# Tuning a nanobody against a HEAT repeat protein

The starting design is a 126-residue nanobody with no reliably predicted position on its target, a HEAT repeat domain-containing protein from Verrucomicrobiota. All structures and binding effects here are computed rather than measured, so they may be mistaken.

The target: MRISRQQKLWTAWGGCALLIAMLAIAYFSGHIQFMNPANALRSQAEPDRFDGLIYIANKGTEGRRWQYLVIQTLSNDPSPDIREMAVITLRELGKDAESMKCLRKCLATEKEAIVKEAIKDLLWQWQP

The starting nanobody: EVQLLESGGGLVQAGDSLRLSCAASGRRRRFAVMGWFRQAPGKEREFVAAISIIGDSTYYADSVKGRFTISRDNAKNTVYLQMNSLKPEDTAIYYCAASYLYRPDRVPPASFYQYWGQGTQVTVSS

Co-folded model of the target and the binder:
Amino acid sequence: MRISRQQKLWTAWGGCALLIAMLAIAYFSGHIQFMNPANALRSQAEPDRFDGLIYIANKGTEGRRWQYLVIQTLSNDPSPDIREMAVITLRELGKDAESMKCLRKCLATEKEAIVKEAIKDLLWQWQP
Amino acid sequence: EVQLLESGGGLVQAGDSLRLSCAASGRRRRFAVMGWFRQAPGKEREFVAAISIIGDSTYYADSVKGRFTISRDNAKNTVYLQMNSLKPEDTAIYYCAASYLYRPDRVPPASFYQYWGQGTQVTVSS
Repeated sequence: MRISRQQKLWTAWGGCALLIAMLAIAYFSGHIQFMNPANALRSQAEPDRFDGLIYIANKGTEGRRWQYLVIQTLSNDPSPDIREMAVITLRELGKDAESMKCLRKCLATEKEAIVKEAIKDLLWQWQP
Repeated sequence: EVQLLESGGGLVQAGDSLRLSCAASGRRRRFAVMGWFRQAPGKEREFVAAISIIGDSTYYADSVKGRFTISRDNAKNTVYLQMNSLKPEDTAIYYCAASYLYRPDRVPPASFYQYWGQGTQVTVSS
């Protein structure tokens, strides 16, 4: 039982409408996060917080305006994946005394190996 | 914890083909960029090829263009390097590298990658 050509077209249009709606939702969520990573980093959803960090990191040194939030995230985020990404983000912001202070303090209390290794690697890279 | 596991290296004759694989494990979140670098004895590590997992872009060093092809299997979190028409100059340790970050407009330099494999030896005899 083959669907008619008209039904195929309507099914395709219905599928396109759903895809467009899903893309609009993703765009709006992503656009808010890209425009304001502070909101992304306050989200209870880990993927949002990860995306906020990626946005900041991709700004390079211009992302230093959010350094405080990245430091706060490294210190406090419950997810080791997010804390590791915060270390990667600090690297992209560039060597900085406040970031180094945070890295040393966080290394002393960090329990997850993936985060400890990321911190040690960055401190090694930033040695005089 | 993220690990990159290379496989497929070995000893081959000039003109032969090899296919390298690099499987990423340890974390569910996919990398945005994966690539291959190589280091011959006494030489600097050099870029070979990279693929943007998100943007469907591929990049090649001039020395391998037309002979090597990078591809991916996103379901397996794996990238492949098909190496055809191998030359003795291709002899090196091949390293897989990965990053969660991406630069859509340029080939990322080696410093862009946070994760590296241990390397797999490729030896091409004449």

Residues are numbered sequentially along each chain, not by an antibody scheme. CDR1 and CDR3 are the nanobody's first and third binding loops.

## R103N

What happens when asparagine replaces Arg103 in CDR3? The change is predicted to diminish binding. It shortens the side chain and removes a positive charge, but neither version settles convincingly on the target, so contacts cannot explain the result. The starting design stays.

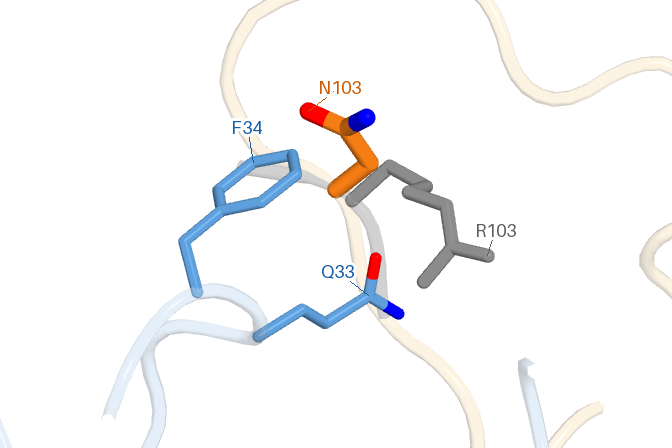
R103N near target Gln33 and Phe34, with the old binder overlaid on the new pose, the old side chain gray, the new one orange and target residues blue. These views use one predicted model apiece and draw its polar contacts as dashes; the description keeps to bonds found in a majority of the models.

## F112Y

How does tyrosine fare in place of Phe112 in CDR3? Adding this hydroxyl to the ring is predicted to be damaging. The nanobody's placement remains uncertain, leaving no dependable contacts to compare, and phenylalanine is kept.

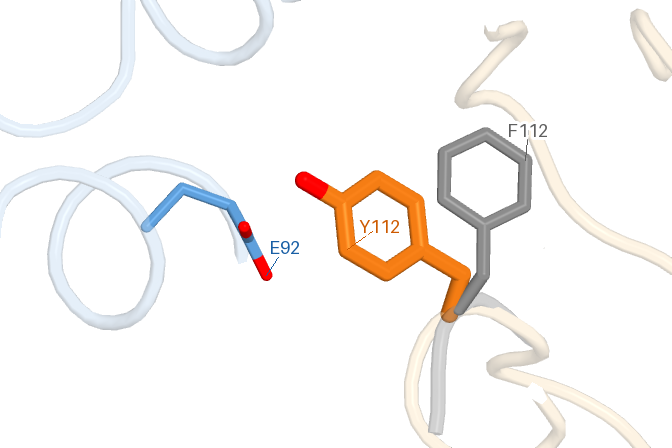
F112Y beside target Glu92, with the old binder overlaid on the new pose.

## L101V and P108T

What if CDR3 takes valine for Leu101 and threonine for Pro108? Together they are predicted to boost binding greatly, and the nanobody now adopts a well-defined position.

Val101 rests against target Ala57 and Glu92, while Thr108 makes no lasting contact. The smaller valine may fit the helical surface better, or losing proline may free the loop to rearrange. Neither change can be credited alone, and both enter the best design so far.

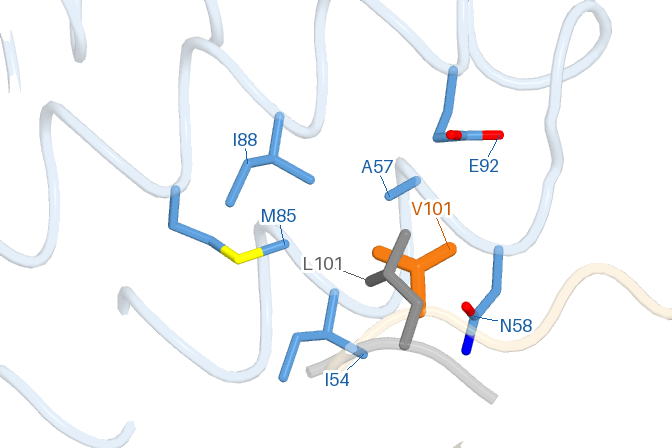
L101V among target Ile54, Ala57, Asn58, Met85, Ile88 and Glu92.

## P109S

Does it matter if the neighboring Pro109 becomes serine? This change is predicted to be advantageous and is carried forward. Neither residue holds a contact with the target, but binder Phe112 now meets target Glu92, and binder Gln114 meets target Arg91. Releasing proline's backbone constraint may let this end of CDR3 settle closer.

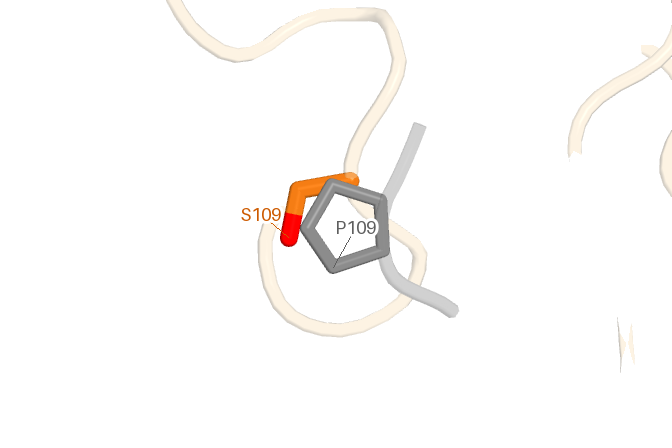
P109S, with no target residue near enough to draw.

## R29Q and R106K

What comes of pairing glutamine at 29 in CDR1 with lysine at 106 in CDR3? The combination is predicted to diminish binding sharply.

Arg29 lies against target Phe50 and forms a salt bridge, a pairing of opposite charges, with Asp51. Neutral glutamine keeps neither contact. Arg106 bridges to target Glu92, which lysine only grazes. Binder Arg28 picks up target Glu46 and Phe50, but binder Arg103 and Phe112 lose packing. The blame cannot be divided here, and both changes are dropped.

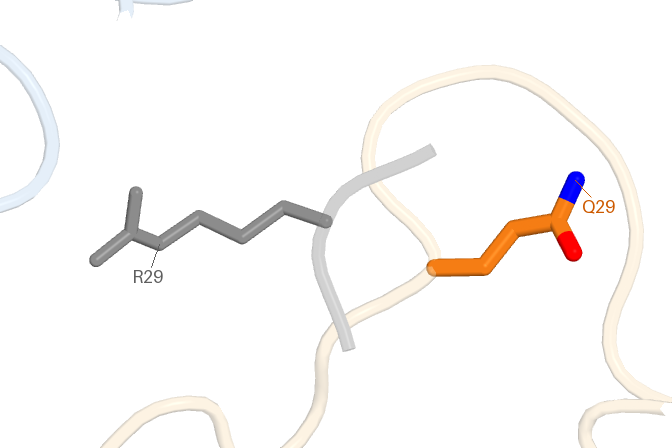
R29Q, with the old binder overlaid on the new pose and no target residue in drawing range.

## Q114L

How does leucine do in place of Gln114 in CDR3? It is predicted to be severely damaging. Glutamine sits against target Ile88 and Arg91, whereas the leucine candidate can no longer be placed reliably. A purely hydrophobic side chain may be a poor match for the charged residues around Ile88. Glutamine stays.

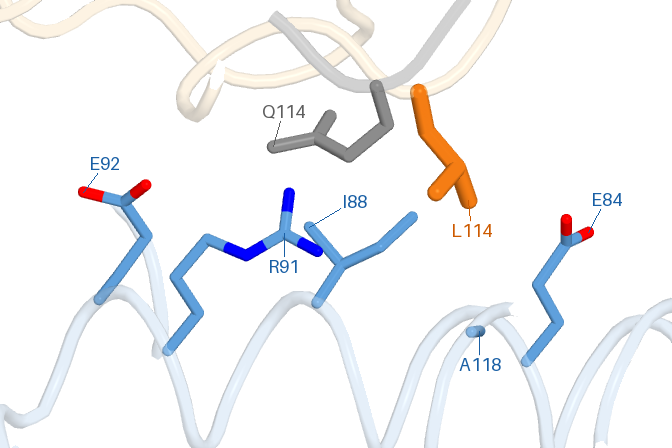
Q114L among target Glu84, Ile88, Arg91, Glu92 and Ala118.

## R103S

And if Arg103 becomes serine? This is predicted to diminish binding, so it is set aside. Arginine touches target Asn58 and pairs with Glu92, while the short, uncharged serine has no stable partner. The nanobody also shifts: its Arg29 leaves target Phe50 and Asp51, and its Val101 leaves Ala57, although its Arg28 gains Phe50. Arg103 therefore seems to help hold the overall orientation.

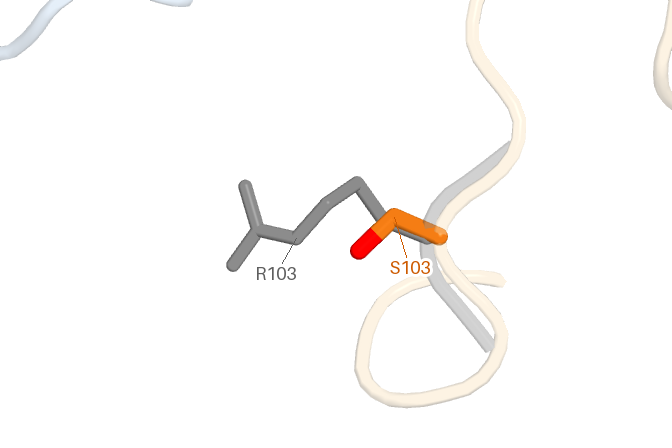
R103S, with the old binder overlaid on the new pose and no target residue close enough to show.

## Q114R

What does arginine do in place of Gln114? It is predicted to boost binding, giving a new best design so far.

Arg114 keeps the contact with target Ile88 and gives up Arg91. It adds a salt bridge to Glu84, packing against Ala118 and a hydrogen bond to the backbone of the target's Ile114. The site appears to favor a carbon stem with a polar tip: leucine lacks that tip, glutamine has one, and arginine adds reach and a complementary charge.

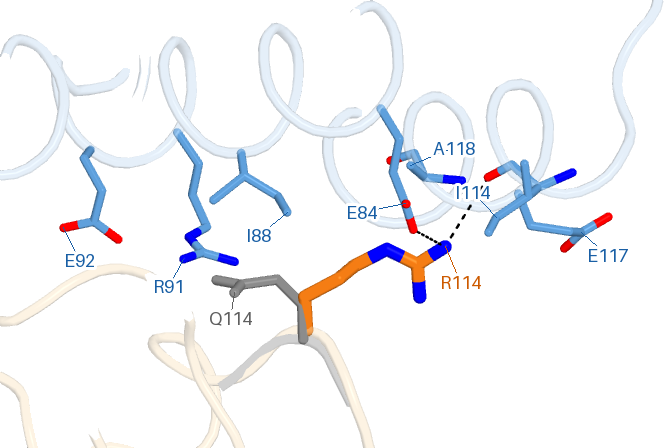
Q114R among target residues including Glu84, Ile88, Ile114 and Ala118.

## F112L

What is the effect of trading Phe112 for leucine? The swap is predicted to be highly damaging and is not kept. The backbone hydrogen bond to target Arg91 survives, but packing against Glu92 goes. Binder Tyr100 also loses target Ile54, and binder Val101 loses Asn58. The broad, flat ring may brace CDR3 in a way that branched leucine cannot.

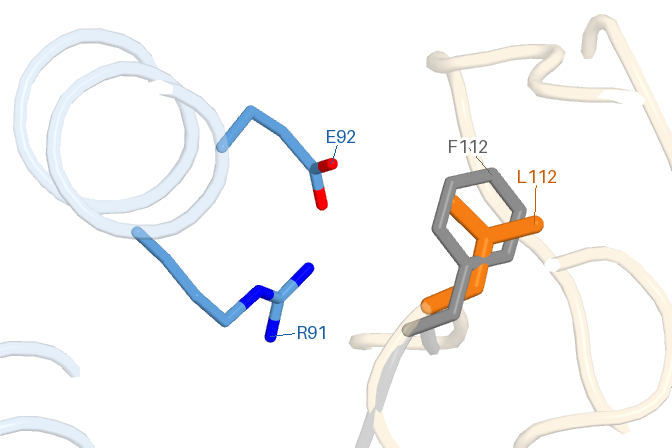
F112L beside target Arg91 and Glu92.

## Y100F

What if Tyr100 in CDR3 becomes phenylalanine? Removing the hydroxyl is predicted to diminish binding. Both rings lie against target Phe50 and Ile54, a natural hydrophobic pairing, so the contacts do not explain the difference. Tyrosine remains.

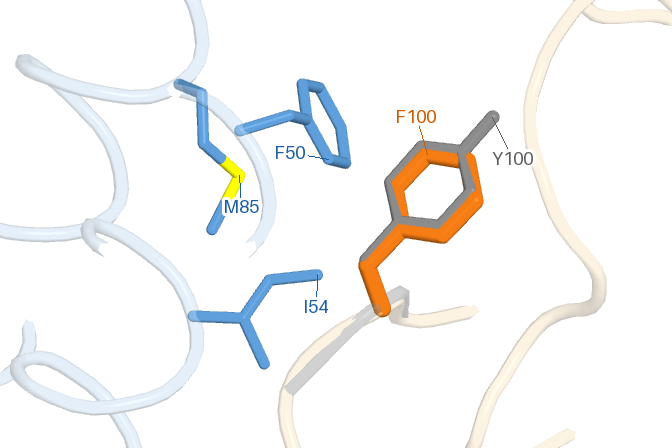
Y100F with target Phe50, Ile54 and Met85.

## F112M

How does methionine compare with Phe112? It is predicted to diminish binding greatly. Phenylalanine leans on target Glu92 while its backbone bonds to Arg91, but with methionine the nanobody has no clear resting place. Taken with the leucine result, this suggests that hydrophobicity alone is not enough here. Phe112 is retained.

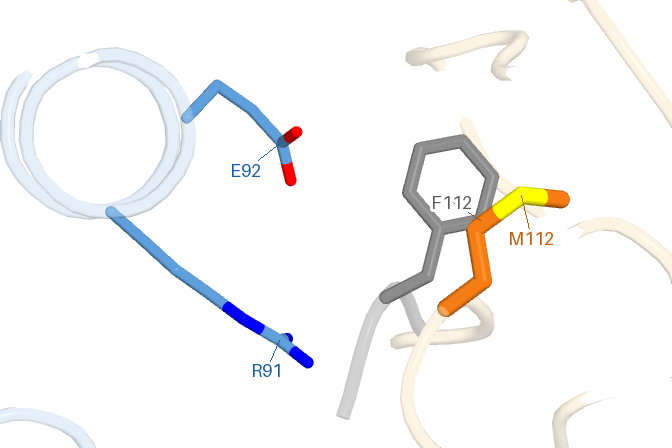
F112M next to target Arg91 and Glu92.

## R29Q

What does glutamine at 29 do on its own? It is predicted to be damaging, and Arg29 stays. Glutamine still touches target Phe50, but loses the packing against Ile54 and the salt bridge to Asp51. Arginine probably suits this spot because it can lie along the hydrophobic residues while offering a positive charge to the acid beside them.

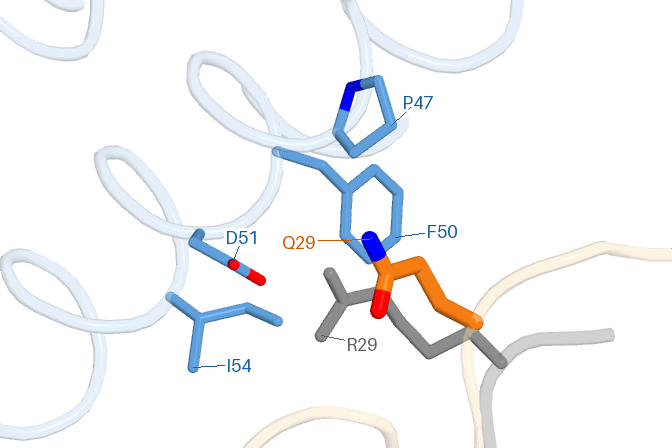
R29Q with target Pro47, Phe50, Asp51 and Ile54.

## S111K

What follows when lysine replaces Ser111 in CDR3? The change is predicted to be very damaging and is discarded. Serine's backbone hydrogen bonds to target Arg91, which lysine merely brushes. Binder Tyr100 loses target Ile54, and binder Val101 and Arg103 both lose Asn58. Extra bulk and positive charge near Arg91 may push the loop out of place.

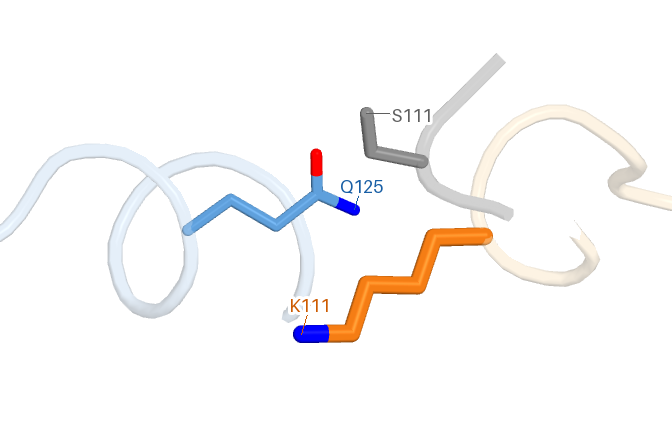
S111K near target Gln125.

## R28T

How does the design respond to threonine in place of Arg28 in CDR1? The change is predicted to be advantageous and joins the best design so far. Neither residue engages the target consistently, so direct contacts offer no explanation. Easing charge repulsion within this run of arginines is one possibility.

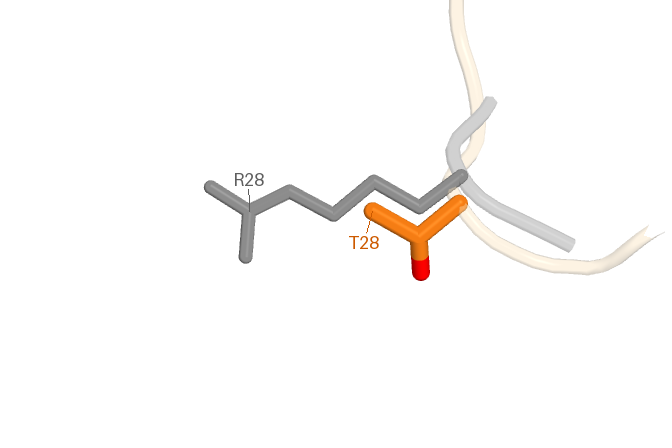
R28T, with no target residue within drawing distance.

## R27I and R106K

What about isoleucine at 27 in CDR1 together with lysine at 106? The pair is predicted to diminish binding substantially, and neither change is adopted.

Arg27 forms salt bridges with target Asp81 and Glu84, which nonpolar isoleucine cannot replace. Lys106 keeps the bridge to target Glu92 and avoids arginine's close approach to the like-charged Arg91, but no longer packs against Glu92. Binder Thr28 and Tyr100 gain some packing, while binder Arg29 loses a hydrogen bond to the backbone of target Pro47. The missing Arg27 bridges are a plausible cause, though neither change is tested alone.

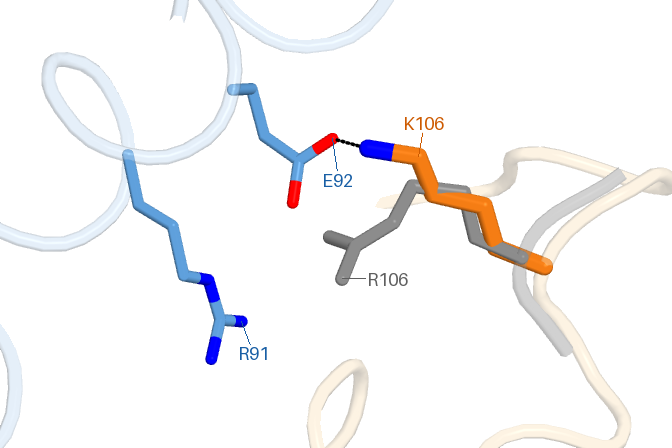
R106K beside target Arg91 and Glu92.

## F112L with Thr28 in place

How does leucine at 112 fare now that the nanobody carries Thr28? It is again predicted to be highly damaging, so phenylalanine stays. As before, the backbone bond to target Arg91 persists and the Glu92 packing disappears. Binder Val101, Arg106 and Tyr115 also lose packing against target Asn58, Glu92 and Ile88, respectively, supporting the idea that the ring steadies the wider loop.

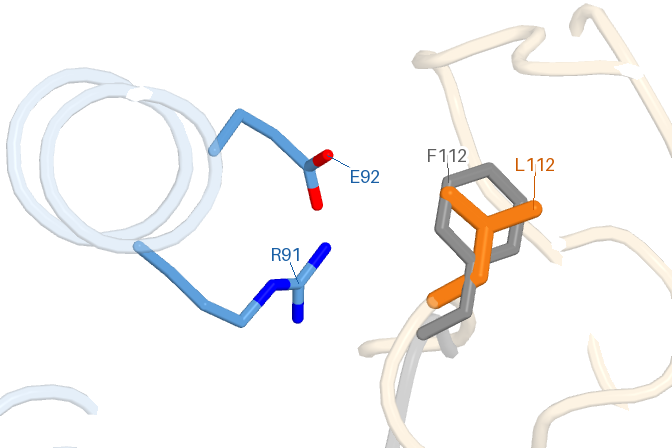
F112L with target Arg91 and Glu92.

## The design with R28T, L101V, P108T, P109S and Q114R

The best design overall carries these five changes. Together they are predicted to boost binding greatly over the start, and the interface is modelled with confidence.

Its sequence: EVQLLESGGGLVQAGDSLRLSCAASGRTRRFAVMGWFRQAPGKEREFVAAISIIGDSTYYADSVKGRFTISRDNAKNTVYLQMNSLKPEDTAIYYCAASYVYRPDRVTSASFYRYWGQGTQVTVSS

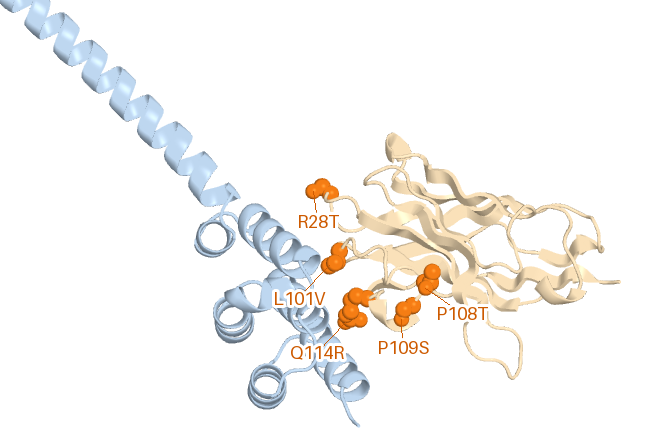
The whole final complex, with the target pale blue, the binder pale orange and side chains that differ from the start as orange spheres.

## What this target wants

The predictions favor arginines that reach the acidic residues on the target's helices. In CDR1, Arg27 pairs with target Asp81 and Glu84, and Arg29 with Asp51. In CDR3, Arg103 and Arg106 share target Glu92, while Arg114 ends up bridging Glu84 and Asp121.

They also favor close packing from CDR3: tyrosine at 100 against target Phe50 and Ile54, a compact valine at 101 against Ala57 and Asn58, and phenylalanine at 112 against Glu92. Binder Tyr115 adds contacts with target Glu84 and Ile88, and the backbones of binder Tyr102 and Phe112 bond to target Asn58 and Arg91, respectively. Away from the contacts, small polar residues are favored at binder positions 28 and 109, and possibly 108.

The changes to avoid, on these predictions, are neutral replacements for the salt-bridging arginines, leucine at 114, lysine at 111 and loss of the Tyr100 hydroxyl. At 112, tyrosine, leucine and methionine all fall short of phenylalanine's plain aromatic ring.